# Designing a minibinder against a bacterial DUF386 protein

The target is a DUF386 domain-containing protein from bacteria: MLIDQIRHAGAYTGMGSGLAQAFAFLAGAPLATLAPGRHAITGDRVFALVQDYLTKLPDAGVWEAHHRYIDVQYVVSGAERLGYAPLDRLMVTQPYDEAKDVELLAGEGDHVTAAAGTFVVFFPHDAHMPGLALGEPSPVRKVVVKVAV

The starting design is a minibinder of 94 residues: GSEEEELEEIAEELEEIADEIEDEETRRYIKAFARYALRELDKGKVSIENVLLFLRLIKDNYEDFDEGKWFRLYFYLIENPDKGAEDIEELYDQ

Backbone model:
Amino acid sequence: MLIDQIRHAGAYTGMGSGLAQAFAFLAGAPLATLAPGRHAITGDRVFALVQDYLTKLPDAGVWEAHHRYIDVQYVVSGAERLGYAPLDRLMVTQPYDEAKDVELLAGEGDHVTAAAGTFVVFFPHDAHMPGLALGEPSPVRKVVVKVAV
Amino acid sequence: GSEEEELEEIAEELEEIADEIEDEETRRYIKAFARYALRELDKGKVSIENVLLFLRLIKDNYEDFDEGKWFRLYFYLIENPDKGAEDIEELYDQ
């Protein structure tokens, strides 16, 4: 798991061309005005999901992990708390769904706060619990760039 | 001024509407958007004119609740403080 500010993303571009493309998109695209939904960057290998939602209370949080894609989660507006755990610390509760590229898990983990300008990278060996409220539910725009492994 | 008075009146009206709505999701969204639009105004991130327009659109259309439209309008207000009513209404109708 990586967490940093977008202005420091240059430190991570050497990790692979897919991550470099993700950070170039996040740094250069008009993120505030993109329509919600999917935006291709390089076909199915690198694409962005623009998401608008209210954050949820911790008891509604769900642990998830992805097998086929790295998540680069970038907060455009607002703030949220994200759960993090190494995948092997948690117990699978719903087996991997190949169509959605997701498995669901249960257990305890750590938390980080992501405000506007913060990115968090979740690799396939990272479980995450996205979209948690810091207090009361609040509006968030987040861009999730999916990078094929 | 009179914009501040109108803002207080419409915010109170939206709270009353939300308290009478049985659908929990619609009630939560009305309260959240009103609260956070006012907070962004206090931070100087949006104009009072745009907040008034946004809250009027919610008040006039809450029975036809559309989560996607309301998020689109809310984030448009925050990121485009110099846009006028014409652009906001056009965005809502899409």

The site combines the target's strand residues Asp52, Tyr53, Leu54, Ser77, Pro139 and Arg141 with loop residues Ala32, Thr55, Glu136, Pro137 and Ser138. At the start, the binder presents Tyr29, Ala32, Phe33, Arg35 and Tyr36 from helix 2, and Phe71, Tyr74, Phe75 and Glu79 from helix 4.

All structures and outcomes here are computed predictions, and none has been measured. Each trial modifies the running best and is compared with it.

## A binder loop and the aromatic side chains

What does F65M do in a loop of the binder?

Result: predicted affinity is higher, and Met65 is carried forward. Neither phenylalanine nor methionine holds a steady contact with the target here. Elsewhere, the binder's Phe33 gains target Leu54, while its Phe75 loses target Ser77, Pro139 and Val140. These shifts do not clearly explain the gain.

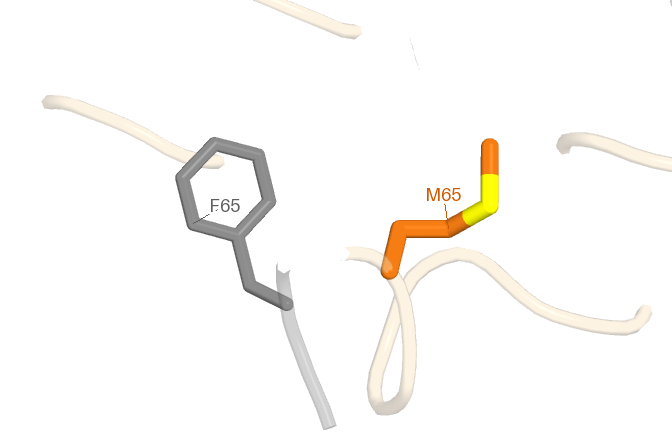
F65M, with no target residue near enough to draw; close-ups show the old side chain in gray, the new in orange and target residues in blue. Throughout, dashed lines are the polar contacts of just the one model drawn; only those that persist from model to model count as bonds in the text.

Is there room for a larger ring on helix 4, with F75W?

Result: the substitution lowers predicted affinity, so Phe75 stays. Phenylalanine rests against target Arg141. Tryptophan keeps that contact, reaches Asp52 and Ser77, and forms a hydrogen bond with Asp52, while the binder's Arg35 gains one to the backbone of target Pro137. More contacts need not make a better design: a bulky ring may be costly among these polar side chains.

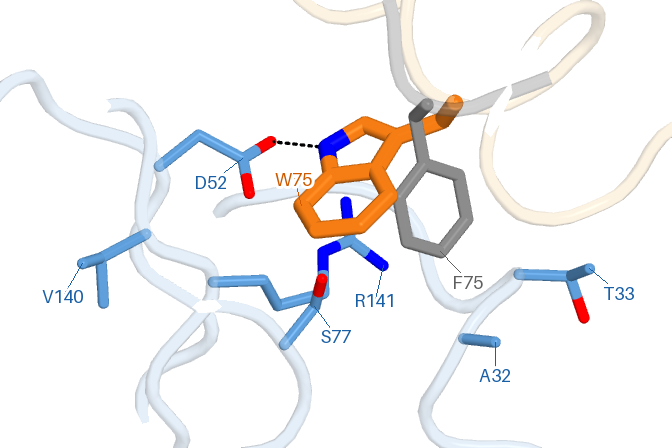
F75W beside target Asp52, Ser77, Val140 and Arg141.

How much does a single hydroxyl matter, with F33Y on helix 2?

Result: predicted affinity is far lower, and the variant is dropped. Phe33 lies against target Leu54 and Pro139, whereas the tyrosine variant cannot be placed on the target with confidence. A plausible reading is that this nonpolar patch offers a buried polar group no partner to replace the water it gives up.

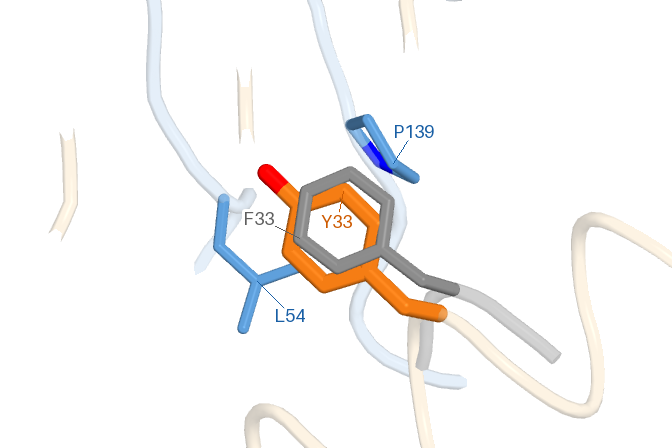
F33Y with target Leu54 and Pro139.

What happens with I58L + F71L, which puts leucines on helices 3 and 4?

Result: the pair gives lower predicted affinity and is not kept. Position 58 makes no lasting target contact in either form. Phe71 spans target Asp52, Tyr53, Leu54 and Pro139, and leucine holds all of these except Leu54. The binder's Phe75 regains target Ser77, Pro139 and Val140. Leucine's shorter reach may be the problem, although I58L could contribute.

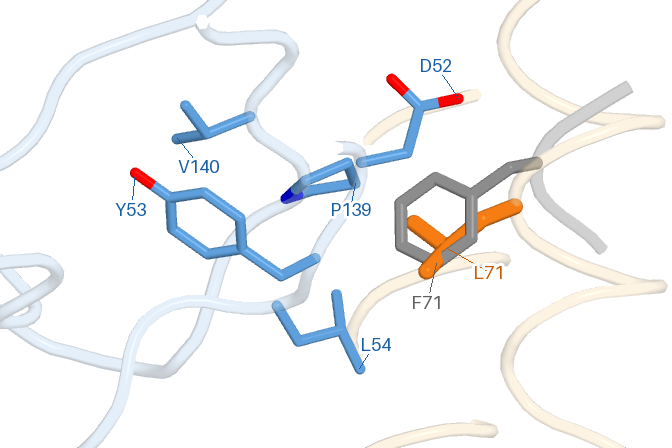
F71L among target Asp52, Tyr53, Leu54, Pro139 and Val140.

And if helix 4 gives up a hydroxyl, with Y76F?

Result: predicted affinity is essentially unchanged, and the running best retains Tyr76. Neither ring engages the target steadily, so this hydroxyl seems to matter little. The same chemical difference had a large effect at position 33, which faces the target directly.

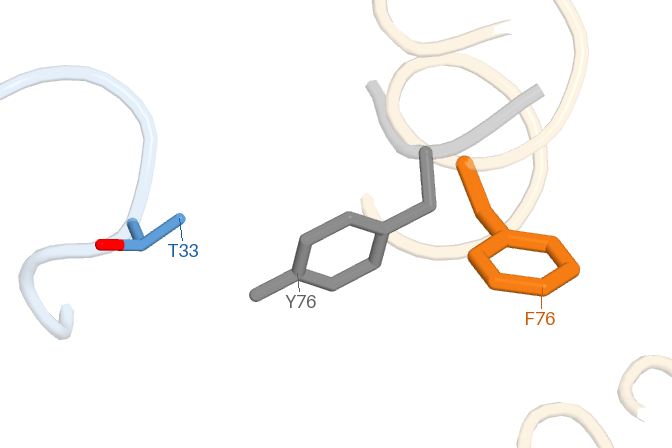
Y76F near target Thr33.

Can helix 4 do without a ring, with F71A?

Result: predicted affinity falls steeply, and Phe71 remains. With a methyl group replacing the ring that covered target Asp52, Tyr53, Leu54 and Pro139, no reliable bound arrangement emerges. This substitution comes alone, so it is direct evidence that the position matters, probably because a broad side chain fills the space between the two proteins.

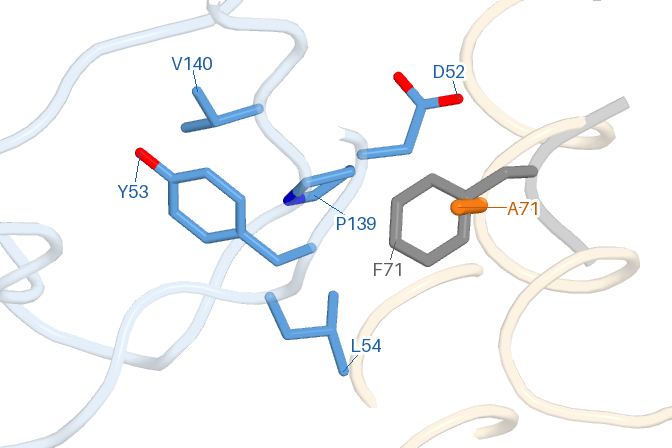
F71A laid onto the earlier design's pose, with target Asp52, Tyr53, Leu54, Pro139 and Val140.

How does helix 2 respond to a charge, with F33K?

Result: the variant has much lower predicted affinity and is set aside. As with tyrosine, the binder's placement becomes uncertain. Target Leu54 and Pro139, which suit the phenyl ring, have no side-chain charge to pair with lysine. Both replacements suggest that this spot prefers a wholly nonpolar side chain.

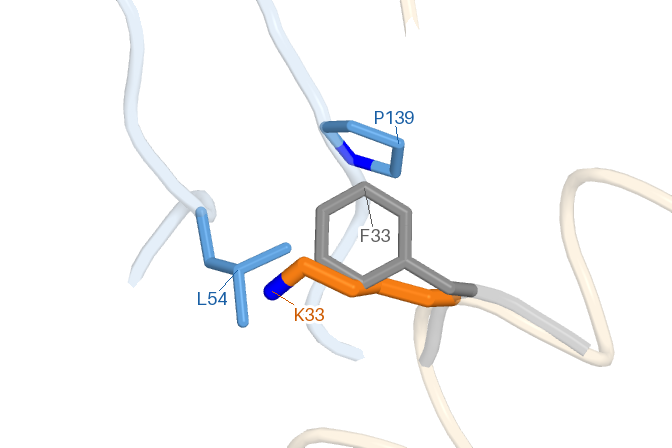
F33K laid onto the earlier design's pose, next to target Leu54 and Pro139.

## The polar rim of the site

What follows from L53K + E79N, on helices 3 and 4?

Result: predicted affinity rises, and both substitutions join the running best. Binder position 53 has no steady target contact before or after. Glu79 touches target Ser77 in the preceding design, and Asn79 lets it go, while the binder's Phe75 picks up target Ser77, Pro139 and Val140. That same repacking accompanied the unfavorable I58L + F71L, so it is an incomplete explanation. Both substitutions make the acidic binder less negative, but neither can be credited separately.

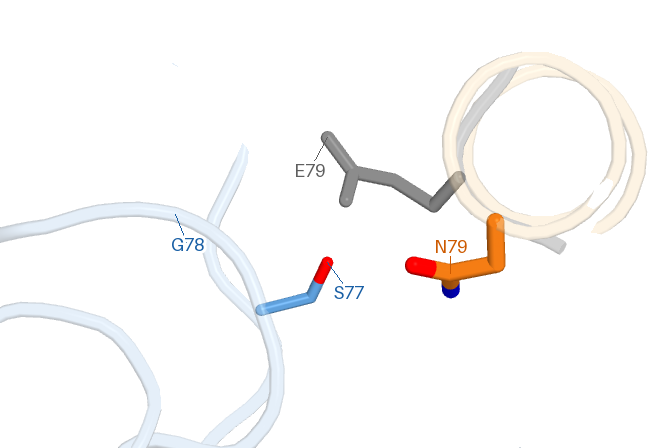
E79N near target Ser77 and Gly78.

What about R35Q + N79A, one substitution on each contacting helix?

Result: this combination is lower in predicted affinity and is discarded. Arg35 lies against target Glu136 and forms a salt bridge with it, but neutral glutamine only grazes that residue. Position 79 lacks a steady contact as either asparagine or alanine. The lost charge pair is the likelier cause, though the trial does not isolate it.

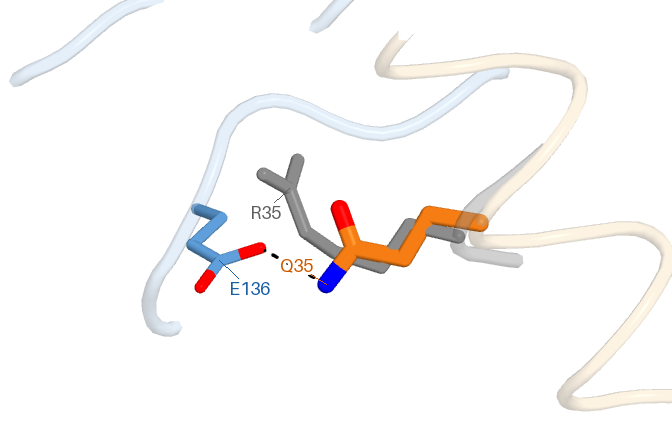
R35Q facing target Glu136.

What if helix 4 trades a ring for a small amide, with F75N?

Result: higher predicted affinity makes this the running best. Phe75 had been leaning on target Ser77, Pro139, Val140 and Arg141. Asparagine gives all that up for a hydrogen bond to Asp52. Tryptophan also bonded to Asp52 and fared worse than phenylalanine, so the bond alone is not enough. The inference is that this polar edge prefers a compact donor to a large ring.

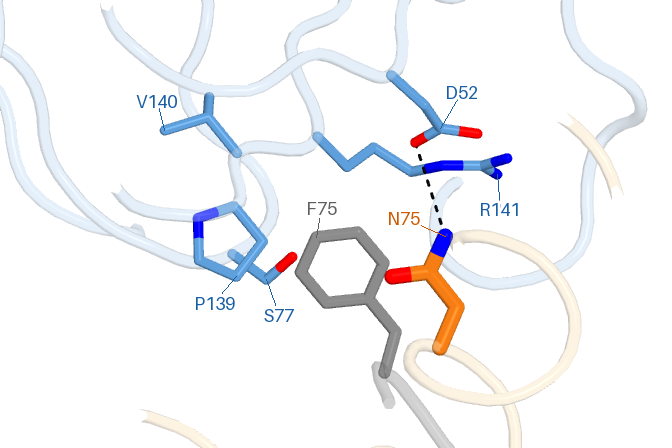
F75N with target Asp52, Ser77, Pro139, Val140 and Arg141.

How does a short, branched side chain fare on helix 2, with R35V?

Result: predicted affinity goes down, and Arg35 is retained. In the running best, arginine touches target Glu136, and valine loses that contact. The binder's Tyr36 and Tyr74 gain hydrogen bonds to target Ser77, while Tyr36 leaves Ser138, but the new bonds do not make up the difference. Taken with the glutamine variant, this suggests that a long, positive side chain suits the acidic Glu136.

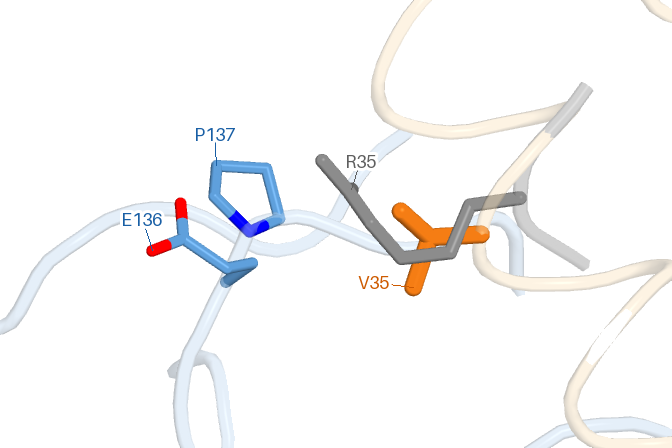
R35V beside target Glu136 and Pro137.

## The face over Leu54 and Pro139

What does Y29F + F71N do across helices 2 and 4?

Result: there is a large drop in predicted affinity, and neither substitution is kept. Previously Tyr29 met target Leu54, and Phe71 covered Asp52, Tyr53, Leu54 and Pro139. Now no trustworthy complex is predicted. Given the alanine result, losing the ring at 71 could account for this, which leaves the effect of Y29F unknown.

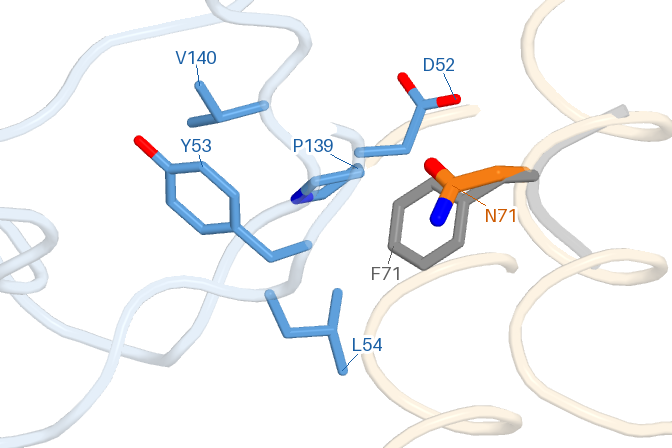
F71N laid onto the earlier design's pose, among target Asp52, Tyr53, Leu54, Pro139 and Val140.

What comes of A32V + Y36W + I48P, on helices 2 and 3?

Result: together they raise predicted affinity, and all three are carried forward. The binder's Val32 touches target Leu54 as alanine did, with more nonpolar surface to offer. Trp36 keeps tyrosine's contacts with Ser138 and Pro139 and adds a hydrogen bond to the backbone of Pro137. Position 48 has no steady target contact in either form. The binder's Arg39 also gains a salt bridge to target Glu136, while its Phe33 loses Leu54. Several of these changes could help, and their shares cannot be separated.

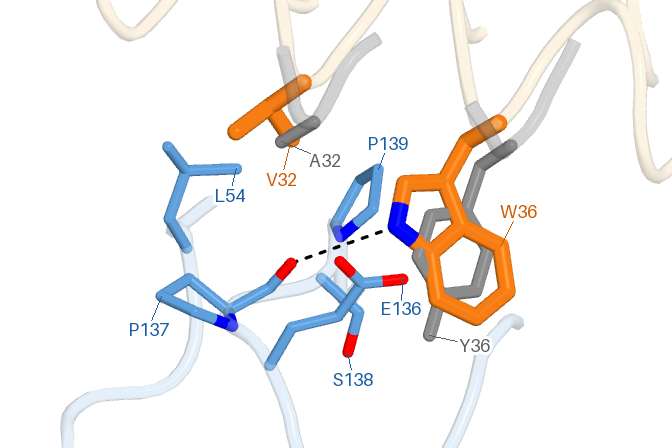
Y36W and A32V with target Leu54, Glu136, Pro137, Ser138 and Pro139.

How do two neighbors on helix 2 behave with R35K + W36V?

Result: predicted affinity is higher, and the running best takes both. Lysine preserves arginine's salt bridge to target Glu136. Valine keeps only Pro139, surrendering tryptophan's contact with Ser138 and its bond to the Pro137 backbone, and the binder's Phe33 returns to target Leu54. A smaller neighbor may let that ring settle, although the lysine could also be responsible. Tryptophan's hydrogen bond is evidently dispensable in this combination.

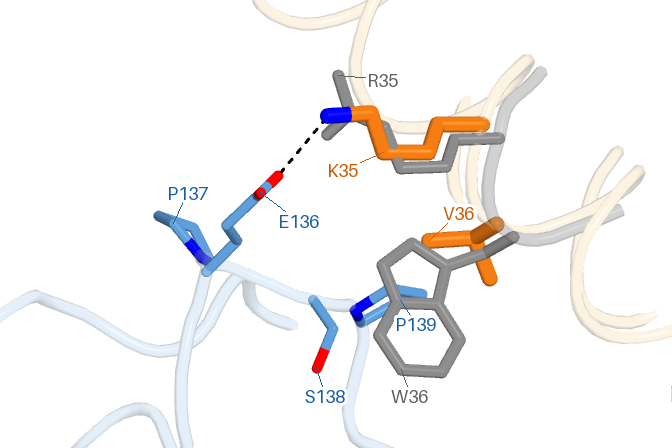
W36V and R35K along target Glu136, Pro137, Ser138 and Pro139.

What if the ring on helix 4 moves by one turn, with F71L + N75F?

Result: the pair leaves predicted affinity far lower and is rejected. Leu71 again misses target Leu54 while holding Asp52, Tyr53 and Pro139. Phe75 exchanges asparagine's hydrogen bond for packing against Asp52, Pro139, Val140 and Arg141, and the binder's Asn79 gains a bond to the backbone of target Ala32. Earlier trials point against both substitutions, so their costs may be adding up.

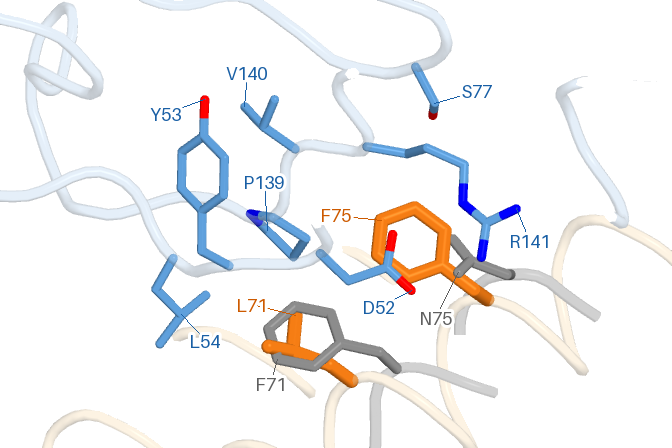
F71L and N75F with target Asp52, Tyr53, Leu54, Ser77, Pro139, Val140 and Arg141.

## What this target wants

The overall best is the design reached with R35K + W36V: GSEEEELEEIAEELEEIADEIEDEETRRYIKVFAKVALRELDKGKVSPENVLKFLRLIKDNYEDMDEGKWFRLYNYLINNPDKGAEDIEELYDQ

Relative to the start, it carries A32V + R35K + Y36V + I48P + L53K + F65M + F75N + E79N. Its predicted affinity is far higher, and its interface is modelled with confidence.

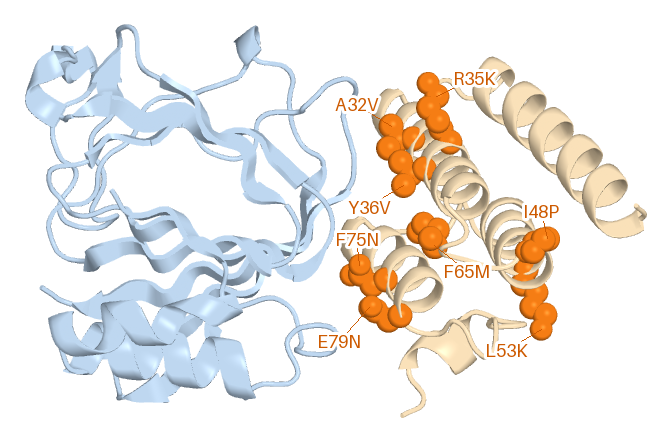
The whole final complex, with the target in pale blue, the binder in pale orange and side chains that differ from the start as orange spheres.

The predictions favor a nonpolar center over target Leu54 and Pro139, carried by the binder's Phe33 and Phe71. Around these rings, binder Tyr29 and Val32 meet Leu54, while Val36 and Tyr74 meet Pro139, though none of these supporting positions is tested alone. At the rim, the predictions favor a long, positive side chain at binder position 35, facing target Glu136, and a small hydrogen-bond donor at 75, facing target Asp52.

They argue against a hydroxyl or charge at 33, a smaller side chain at 71, a neutral one at 35 and a bulky ring at 75. In these models, matching each side chain to the surface opposite it is a better guide than adding contacts.